# A helical minibinder against an Aha1 family protein

The target is an Activator of Hsp90 ATPase 1 family protein from the Parcubacteria group: MPNRVIHFEIPAEDPEKIVKFYQEVFDWKIKRWEDQDYWLVDNGKMGEYGIGGAIYKKDWMTTVVNTVGVDDVDAYVEKVKAAGGELVRGPMEIPKVGRHAVLKDPEGTLFGIIKPLPM

The starting design is a 67-residue minibinder: SIFLVFGLRFFQLLDKGEKAAEDFLAAFKKSVEDHPDEEEFQEYTDEEIQEFIDELEKVIEDYKKNQ

Predicted starting complex, target first:
């Protein structure tokens, strides 16, 4: 795993407005998840240039949250702490997905790390 | 992958309490029932989808028992 961002989550006060912006400007494929304040962004397939993500209604998380793919979540939690960051949640297993943690960098910006299950 | 996107959001909502996570999982279950042929579900078998749902329901149950 080359320690790259593999997922993004964009907060919005007015998600329908922001969804329309990205659709009109970049032709992003965006679908609202049922009646939830959560929109799926499908920006390509594995092996293509780019990554996918989500747009969500602002709640306790108010910034863009990037999730980095890593090969050892527990080791990277320790590296983040040693470098001045903070563990916020986990590590924990997400069923069928992999091992995930949420952290803050030294300026308090949230980000995630994940070791995906093979496949 | 739908499991990645949904799983990340589910655990974020669980930090707010089990109700938000329950509502989000209920919406997922309804989507599977109402729209089984949706493109995002075609990567997975019905059994894989049901196992995912069952495991997340267990997470909620464990959360309730411990707090």
């Amino acid at each position: 795993m080359p320690n790259r961002v593999i997922h993004f989550e964009i907060p919005a006060e007015d998600p329908e407005k922001i969804v329309k912006f990205y659709q009109e400007v970049f032709d992003w494929k965006i679908k609202r998840w049922e009646d939830q304040d959560y929109w799926l962004v499908d920006n390509g397939k594995m092996g293509e240039y780019g990554i996918g993500g989500a747009i969500y209604k602002k709640d306790w998380m108010t910034t863009v949250v990037n999730t980095v793919g890593v090969d050892d979540v527990d080791a990277y939690v320790e590296k983040v702490k040693a470098a001045g960051g903070e563990l916020v949640r986990g590590p924990m297993e997400i069923p069928k997905v992999g091992r995930h943690a949420v952290l803050k960098d030294p300026e308090g910006t949230l980000f995630g790390i994940i070791k995906p299950l093979p496949m | 992958s739908i499991f990645l996107v949904f799983g990340l959001r589910f655990f974020q909502l669980l930090d707010k309490g089990e109700k938000a996570a329950e509502d989000f999982l209920a919406a997922f279950k309804k989507s599977v029932e109402d729209h089984p042929d949706e493109e995002e579900f075609q990567e997975y078998t019905d059994e894989e989808i049901q196992e995912f749902i069952d495991e997340l329901e267990k997470v909620i149950e464990d959360y309730k028992k411990n707090q």

The site spans a sheet and its surrounding loops. The binder's first helix lies over target His7, Glu9, Tyr38 and His100. Its second helix and the following loop face target Lys31, Trp33 and Glu34, while its third helix meets target Pro95 and Lys96.

Every structure and every change in binding here comes from a computer prediction, not a bench experiment. Each step makes mutations in the current lead, the best binder so far, and is compared with it.

## The sheet and the target's Pro95 loop

Step 1 combines p.Gly7Val, p.Leu8Gln, p.His35Lys and p.Phe52Glu, and is predicted to impair binding. In the lead, Leu8 rests on target His7 and His100, and Phe52 on target Pro95 and Lys96. The variant has no reliable placement. Making both side chains polar may cost nonpolar contact, though no single mutation can be blamed.

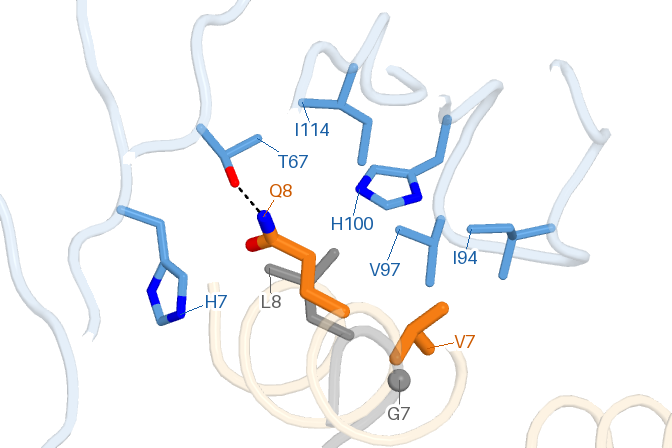
Binder p.Leu8Gln and p.Gly7Val near target His7, Ile94 and His100, with old side chains gray, new ones orange and target residues blue. The close-ups each come from a single predicted structure, whose polar contacts are dashed; a bond that most other predictions lack is treated as absent in the text.

Step 2 brings p.Phe6Met, p.Glu51Arg, p.Phe52Val and p.Glu55Arg; predicted binding is impaired. The lead's Glu51 forms a salt bridge with target Lys96, and its Glu55 lies against target Pro95. Arginines here could repel that lysine, but the model finds no trustworthy pose to check.

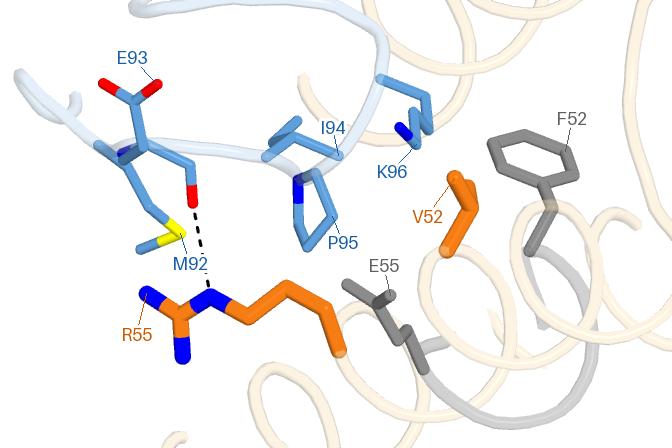
Binder p.Glu55Arg and p.Phe52Val beside target Pro95 and Lys96.

Step 3, p.Asp23Leu with p.Glu39Leu, leaves predicted binding essentially unchanged. The original acids only graze target Gln36 and Lys45, and neither leucine finds a lasting partner, as expected at the interface's edge.

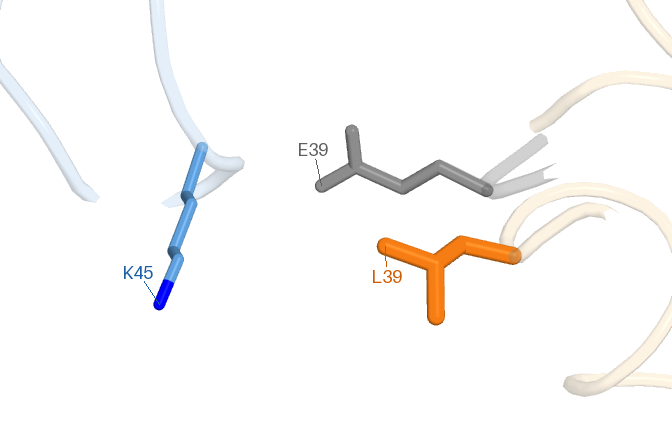
Binder p.Glu39Leu near target Lys45.

In step 4, p.Leu4Ala and p.Glu39Val are predicted to impair binding. Leu4, on the first helix, normally meets target Val97, which alanine may be too short to reach. With the variant's placement uncertain, that remains an inference.

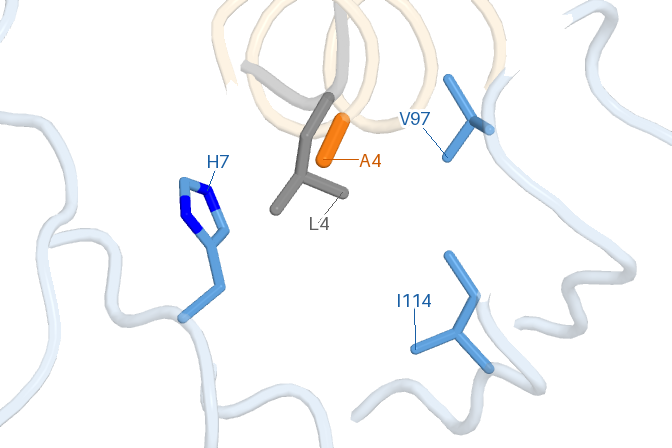
Binder p.Leu4Ala near target His7, Val97 and Ile114.

Step 5 pairs p.Leu4Phe with p.Ala27Leu and, by prediction, impairs binding, again without a dependable pose. Position 4 may need leucine's particular size. Alternatively, enlarging the binder's Ala27 could crowd its neighbor, target Gln36.

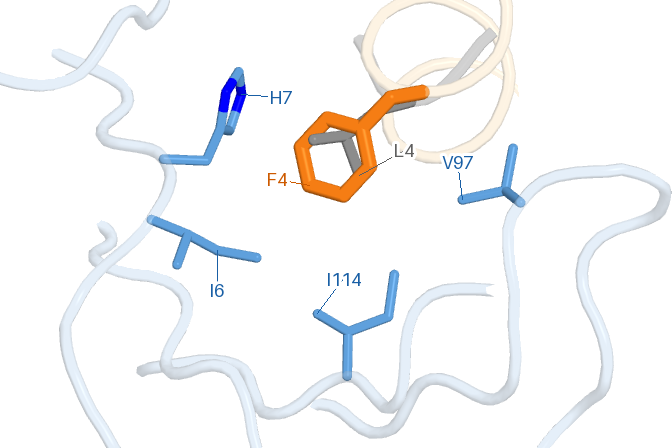
Binder p.Leu4Phe near target His7, Val97 and Ile114.

## The first helix's polar contacts

Step 6 introduces p.Arg9Phe and p.Gln12Leu, which are predicted to impair binding. The lead's Arg9 lies against target Tyr38 and Tyr56 and pairs with target Asp59, while its Gln12 hydrogen-bonds to target Glu9. Neither replacement can supply those polar interactions, and no convincing complex emerges.

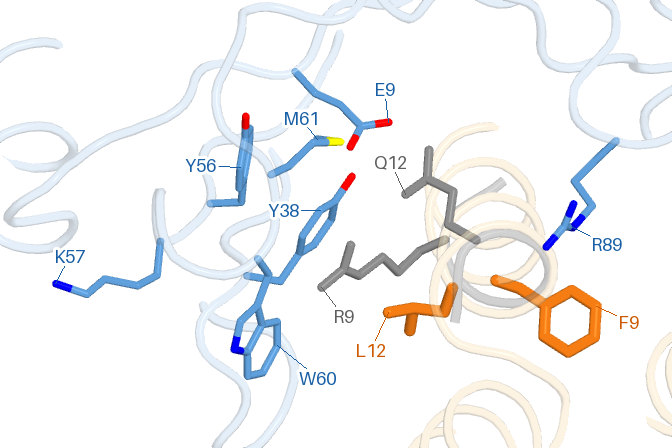
Binder p.Arg9Phe and p.Gln12Leu near target Glu9, Tyr38 and Tyr56.

With p.Arg9Asp and p.Phe28Leu, step 7 impairs modelled binding. Aspartate would replace the salt bridge to target Asp59 with like charges, and leucine would remove a ring that sits on target Trp33. Either could explain why the binder's position becomes uncertain.

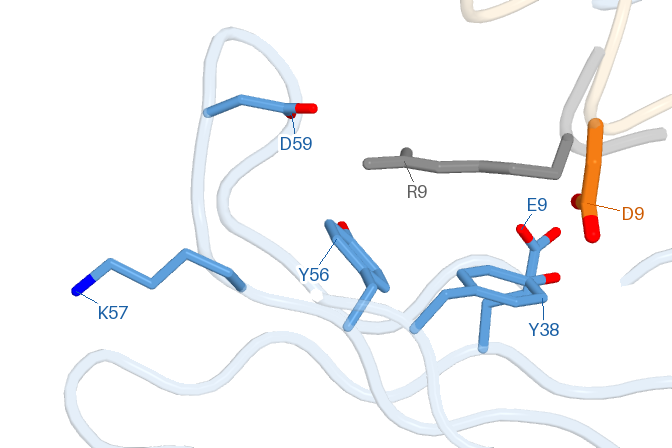
Binder p.Arg9Asp, laid onto the earlier design's pose, near target Tyr38, Tyr56 and Asp59.

Step 8 makes p.Val5Leu, p.Gln12Lys, p.Asp15Ala and p.Ser31Ala, with little effect on predicted binding. The new Lys12 forms a salt bridge with target Glu9, while Ala15 gives up the one to target Arg89. Binder Leu5 loses touch with target Tyr38, and binder Ala31 cannot keep serine's hydrogen bond to target Glu34. Gains and losses may cancel, and the starting design remains the lead.

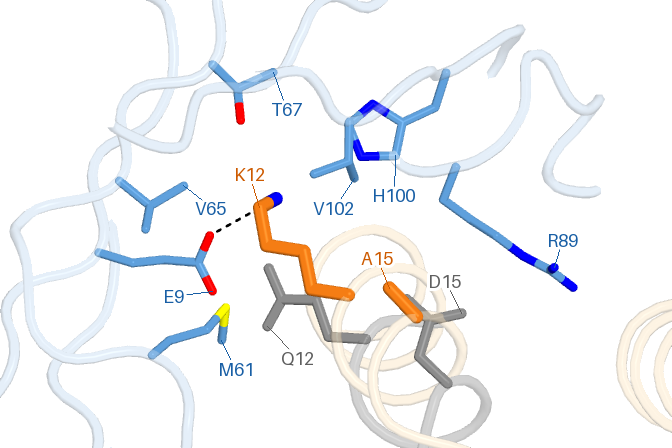
Binder p.Gln12Lys and p.Asp15Ala near target Glu9, Met61 and Arg89.

## The nonpolar patches around target Tyr38 and Pro95

Step 9 tries p.Phe11Leu, p.Asp15Ser, p.Glu39Ser and p.Phe52Leu, and the prediction is impaired binding. The lead's Phe11 covers target Met92, Ile94 and Pro95, with its Phe52 on the same loop. Leucines may cover too little of this surface, although the variant yields no firm pose to confirm it.

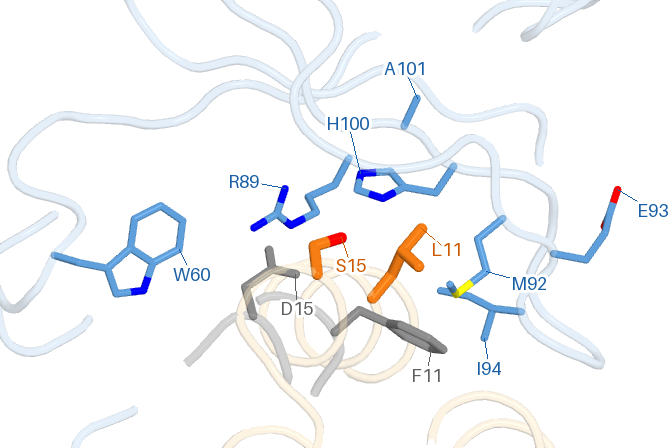
Binder p.Phe11Leu and p.Asp15Ser near target Arg89, Met92 and Ile94.

In step 10, p.Val5Ala and p.Leu56Phe are predicted to improve binding greatly. The binder's Val5 touched target His7, Tyr38 and Leu40; Ala5 instead has a backbone hydrogen bond with that tyrosine. Its small size may let the helix settle closer. On the third helix, Phe56 keeps leucine's contact with target Pro95, and aromatic rings often stack well on proline. Their separate shares are unknown, and both mutations enter the current lead.

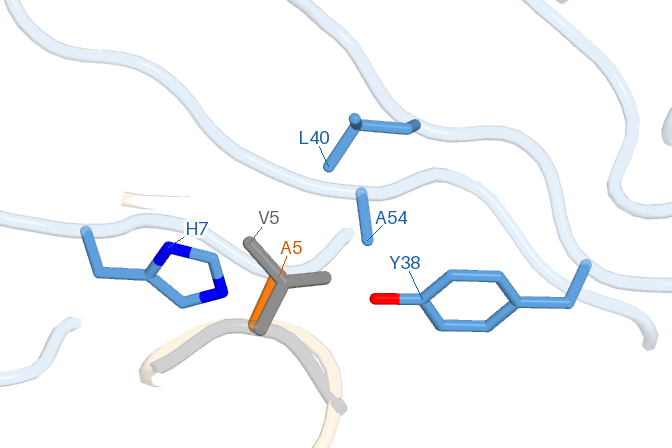
Binder p.Val5Ala near target His7, Tyr38 and Leu40.

## The charged rim and the target's Lys31 loop

Step 11, p.Asp15Glu plus p.Glu40Phe, makes no appreciable difference to computed binding. Glu15 preserves the salt bridge to target Arg89. In the binder's loop, Phe40 trades a salt bridge with target Lys31 for packing against that lysine and target Leu40, apparently an even exchange. Neither is kept.

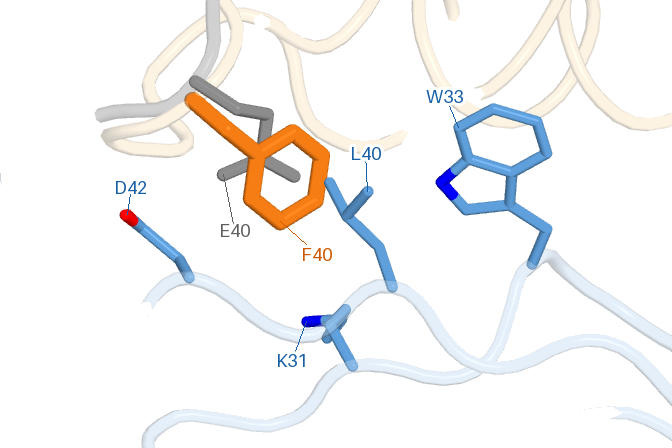
Binder p.Glu40Phe near target Lys31, Trp33 and Leu40.

Step 12 combines p.Arg9Gly, p.Ser31Ala, p.Glu38Ala and p.Val59Ser, and is predicted to impair binding severely. It strips away the side chains that pair with target Asp59 and Lys31, and glycine may also loosen the first helix. The model cannot place this variant with confidence.

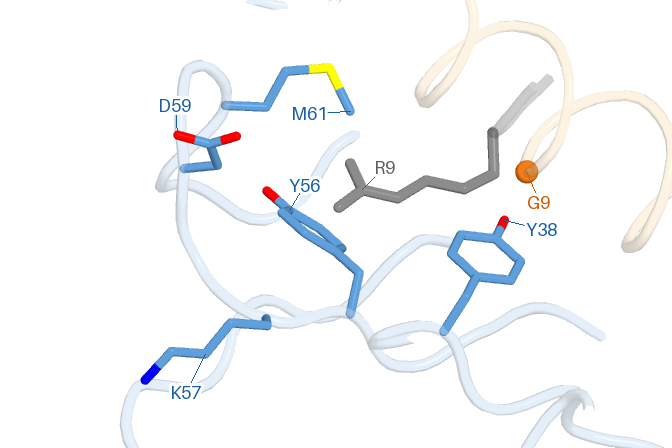
Binder p.Arg9Gly near target Tyr38, Tyr56 and Asp59.

For step 13, the mutations are p.Phe3Leu, p.Gln12Glu, p.Asp34Asn and p.Phe56Leu, and predicted binding is impaired. The lead's Gln12 hydrogen-bonds to target Glu9 and Tyr56, whereas Glu12 sets a negative charge beside that glutamate. Repulsion is a plausible cause, as is losing the binder's ring on target Pro95. Binder Asn34 removes a like-charge encounter with target Glu34, but any benefit appears outweighed.

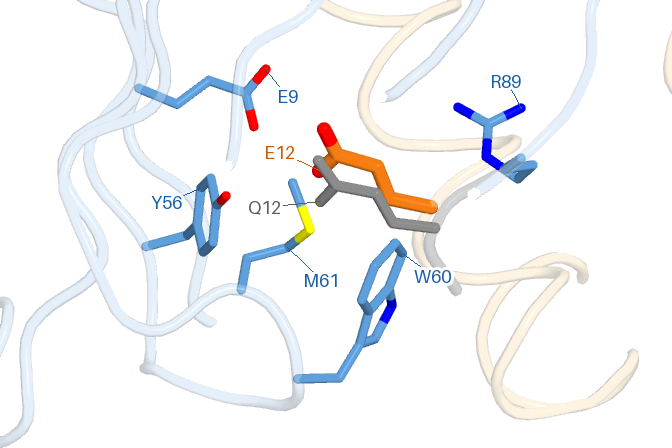
Binder p.Gln12Glu near target Glu9, Tyr56 and Trp60.

Step 14 applies p.Ser31Asp, p.Glu38Asp, p.Glu40Phe and p.Phe41Tyr, and is predicted to improve binding by a wide margin. The binder's Asp31 gains a salt bridge to target Lys31, despite lying near target Glu34, and its Asp38 keeps the existing bridge to that lysine. Binder Phe40 spreads across target Lys29, Ile30, Lys31, Leu40 and Asp42. Binder Tyr41 hydrogen-bonds to target Trp33, where phenylalanine had no lasting contact.

Since p.Glu40Phe brought no net gain in step 11, it may need these companions, with Asp31 replacing the charge it gives up. All four pass into the current lead.

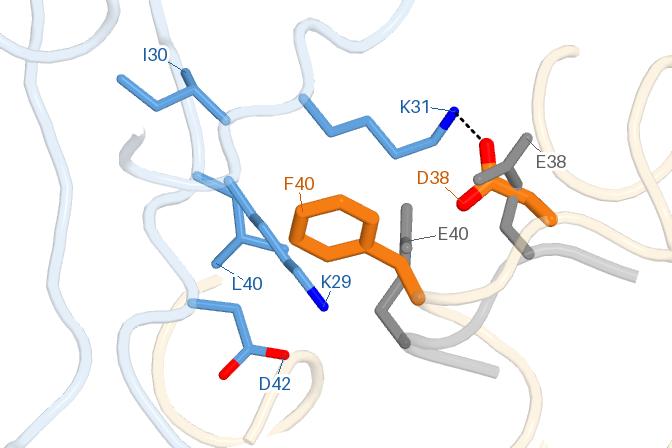
Binder p.Glu40Phe and p.Glu38Asp near target Lys29, Lys31 and Leu40.

## The target's histidine pair

In step 15, p.Leu8Phe and p.Lys30Pro sharply impair predicted binding, leaving no credible pose. Phenylalanine may not fit where the binder's Leu8 meets target His7 and His100. Proline could also kink the second helix, where Lys30 touches target Glu34.

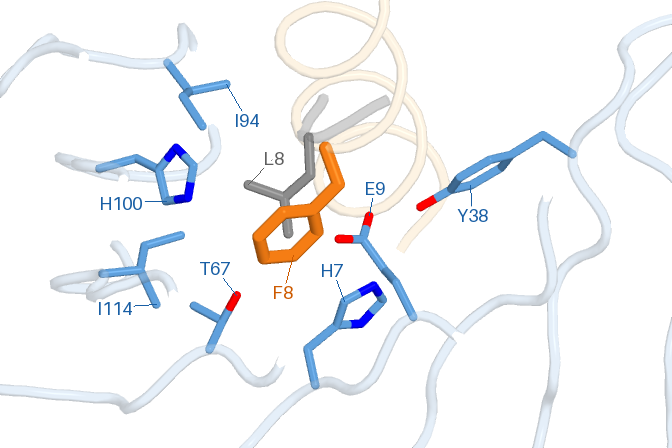
Binder p.Leu8Phe near target His7, Thr67 and His100.

Step 16 brings p.Leu8Asn, p.Asp15Ser, p.Asp34Leu and p.Phe56Trp, which are predicted to impair binding heavily. Asn8 replaces leucine's packing with hydrogen bonds to target His7, Thr67 and His100, but these may not repay the cost of burying a polar group. The binder's salt bridges from positions 15 and 9, to target Arg89 and Asp59, both vanish. New contacts from binder Trp56 to target Ile94 and binder Leu34 to target Glu34 apparently do not compensate.

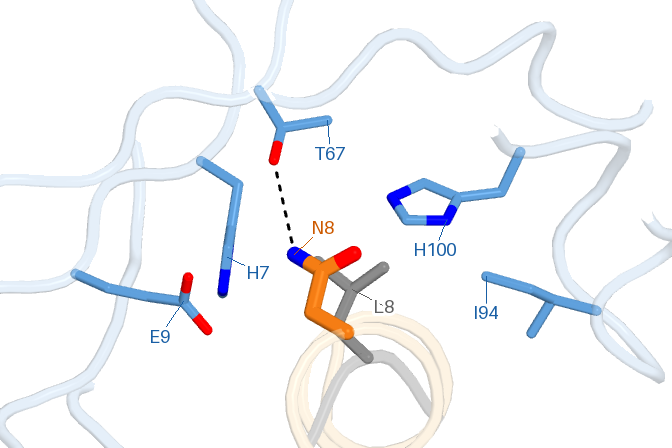
Binder p.Leu8Asn near target His7, Thr67 and His100.

## The rings facing target Met92 and Trp33

Step 17, p.Phe11Tyr with p.Phe24Gln, is predicted to impair binding. Tyr11 keeps phenylalanine's partners, target Met92, Ile94 and Pro95. On the second helix, Gln24 retains target Gln36 but loses target Trp33 and Tyr38. The binder's Ala5 hydrogen bond and Arg9 salt bridge also disappear, suggesting that Phe24 helps seat the first helix.

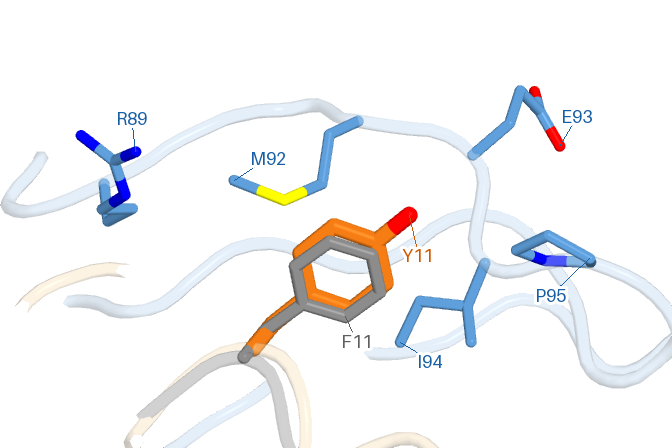
Binder p.Phe11Tyr near target Met92, Ile94 and Pro95.

Step 18 makes p.Phe24Tyr and p.Phe28Ile, and modelled binding is badly impaired. Both new side chains still touch target Trp33, but Tyr24 loses target Tyr38. Binder Ala5 again loses its hydrogen bond, and binder Arg9 leaves target Tyr56. This fits a need for phenylalanine at position 24, though the contacts do not explain so large a drop.

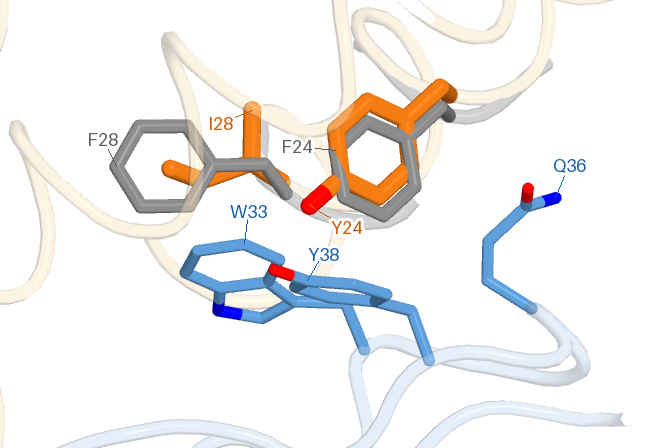
Binder p.Phe24Tyr and p.Phe28Ile near target Trp33, Gln36 and Tyr38.

## The whole interface

The best design comes from step 14 and carries p.Val5Ala, p.Ser31Asp, p.Glu38Asp, p.Glu40Phe, p.Phe41Tyr and p.Leu56Phe. Its interface is confidently modelled, and it is predicted to bind far better than the starting design.

Its sequence is: SIFLAFGLRFFQLLDKGEKAAEDFLAAFKKDVEDHPDDEFYQEYTDEEIQEFIDEFEKVIEDYKKNQ

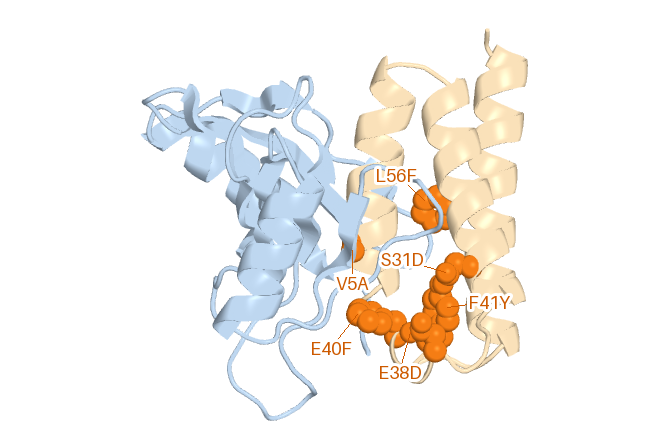
The final complex, with the target pale blue, the binder pale orange and side chains that differ from the start as orange spheres.

Because mutations always came in groups, preferences at individual positions are inferences. On the binder's first helix, the predictions favor leucines at 4 and 8 against target Val97 and the histidines, a small residue at 5, and an aromatic ring at 11. They favor arginine at 9 for target Tyr38, Tyr56 and Asp59, and a hydrogen-bond donor at 12 for target Glu9.

Elsewhere on the binder, they favor phenylalanines at 24 and 28 against target Trp33, and at 52 and 56 against the Pro95 loop. Around target Lys31 and Trp33, the preferred combination is aspartates at 31 and 38, phenylalanine at 40 and tyrosine at 41.

The predictions argue against acids facing target Glu9 or Asp59, arginines near target Lys96, proline within the second helix, and polar or bulkier replacements for the binder's Leu8 and Phe24.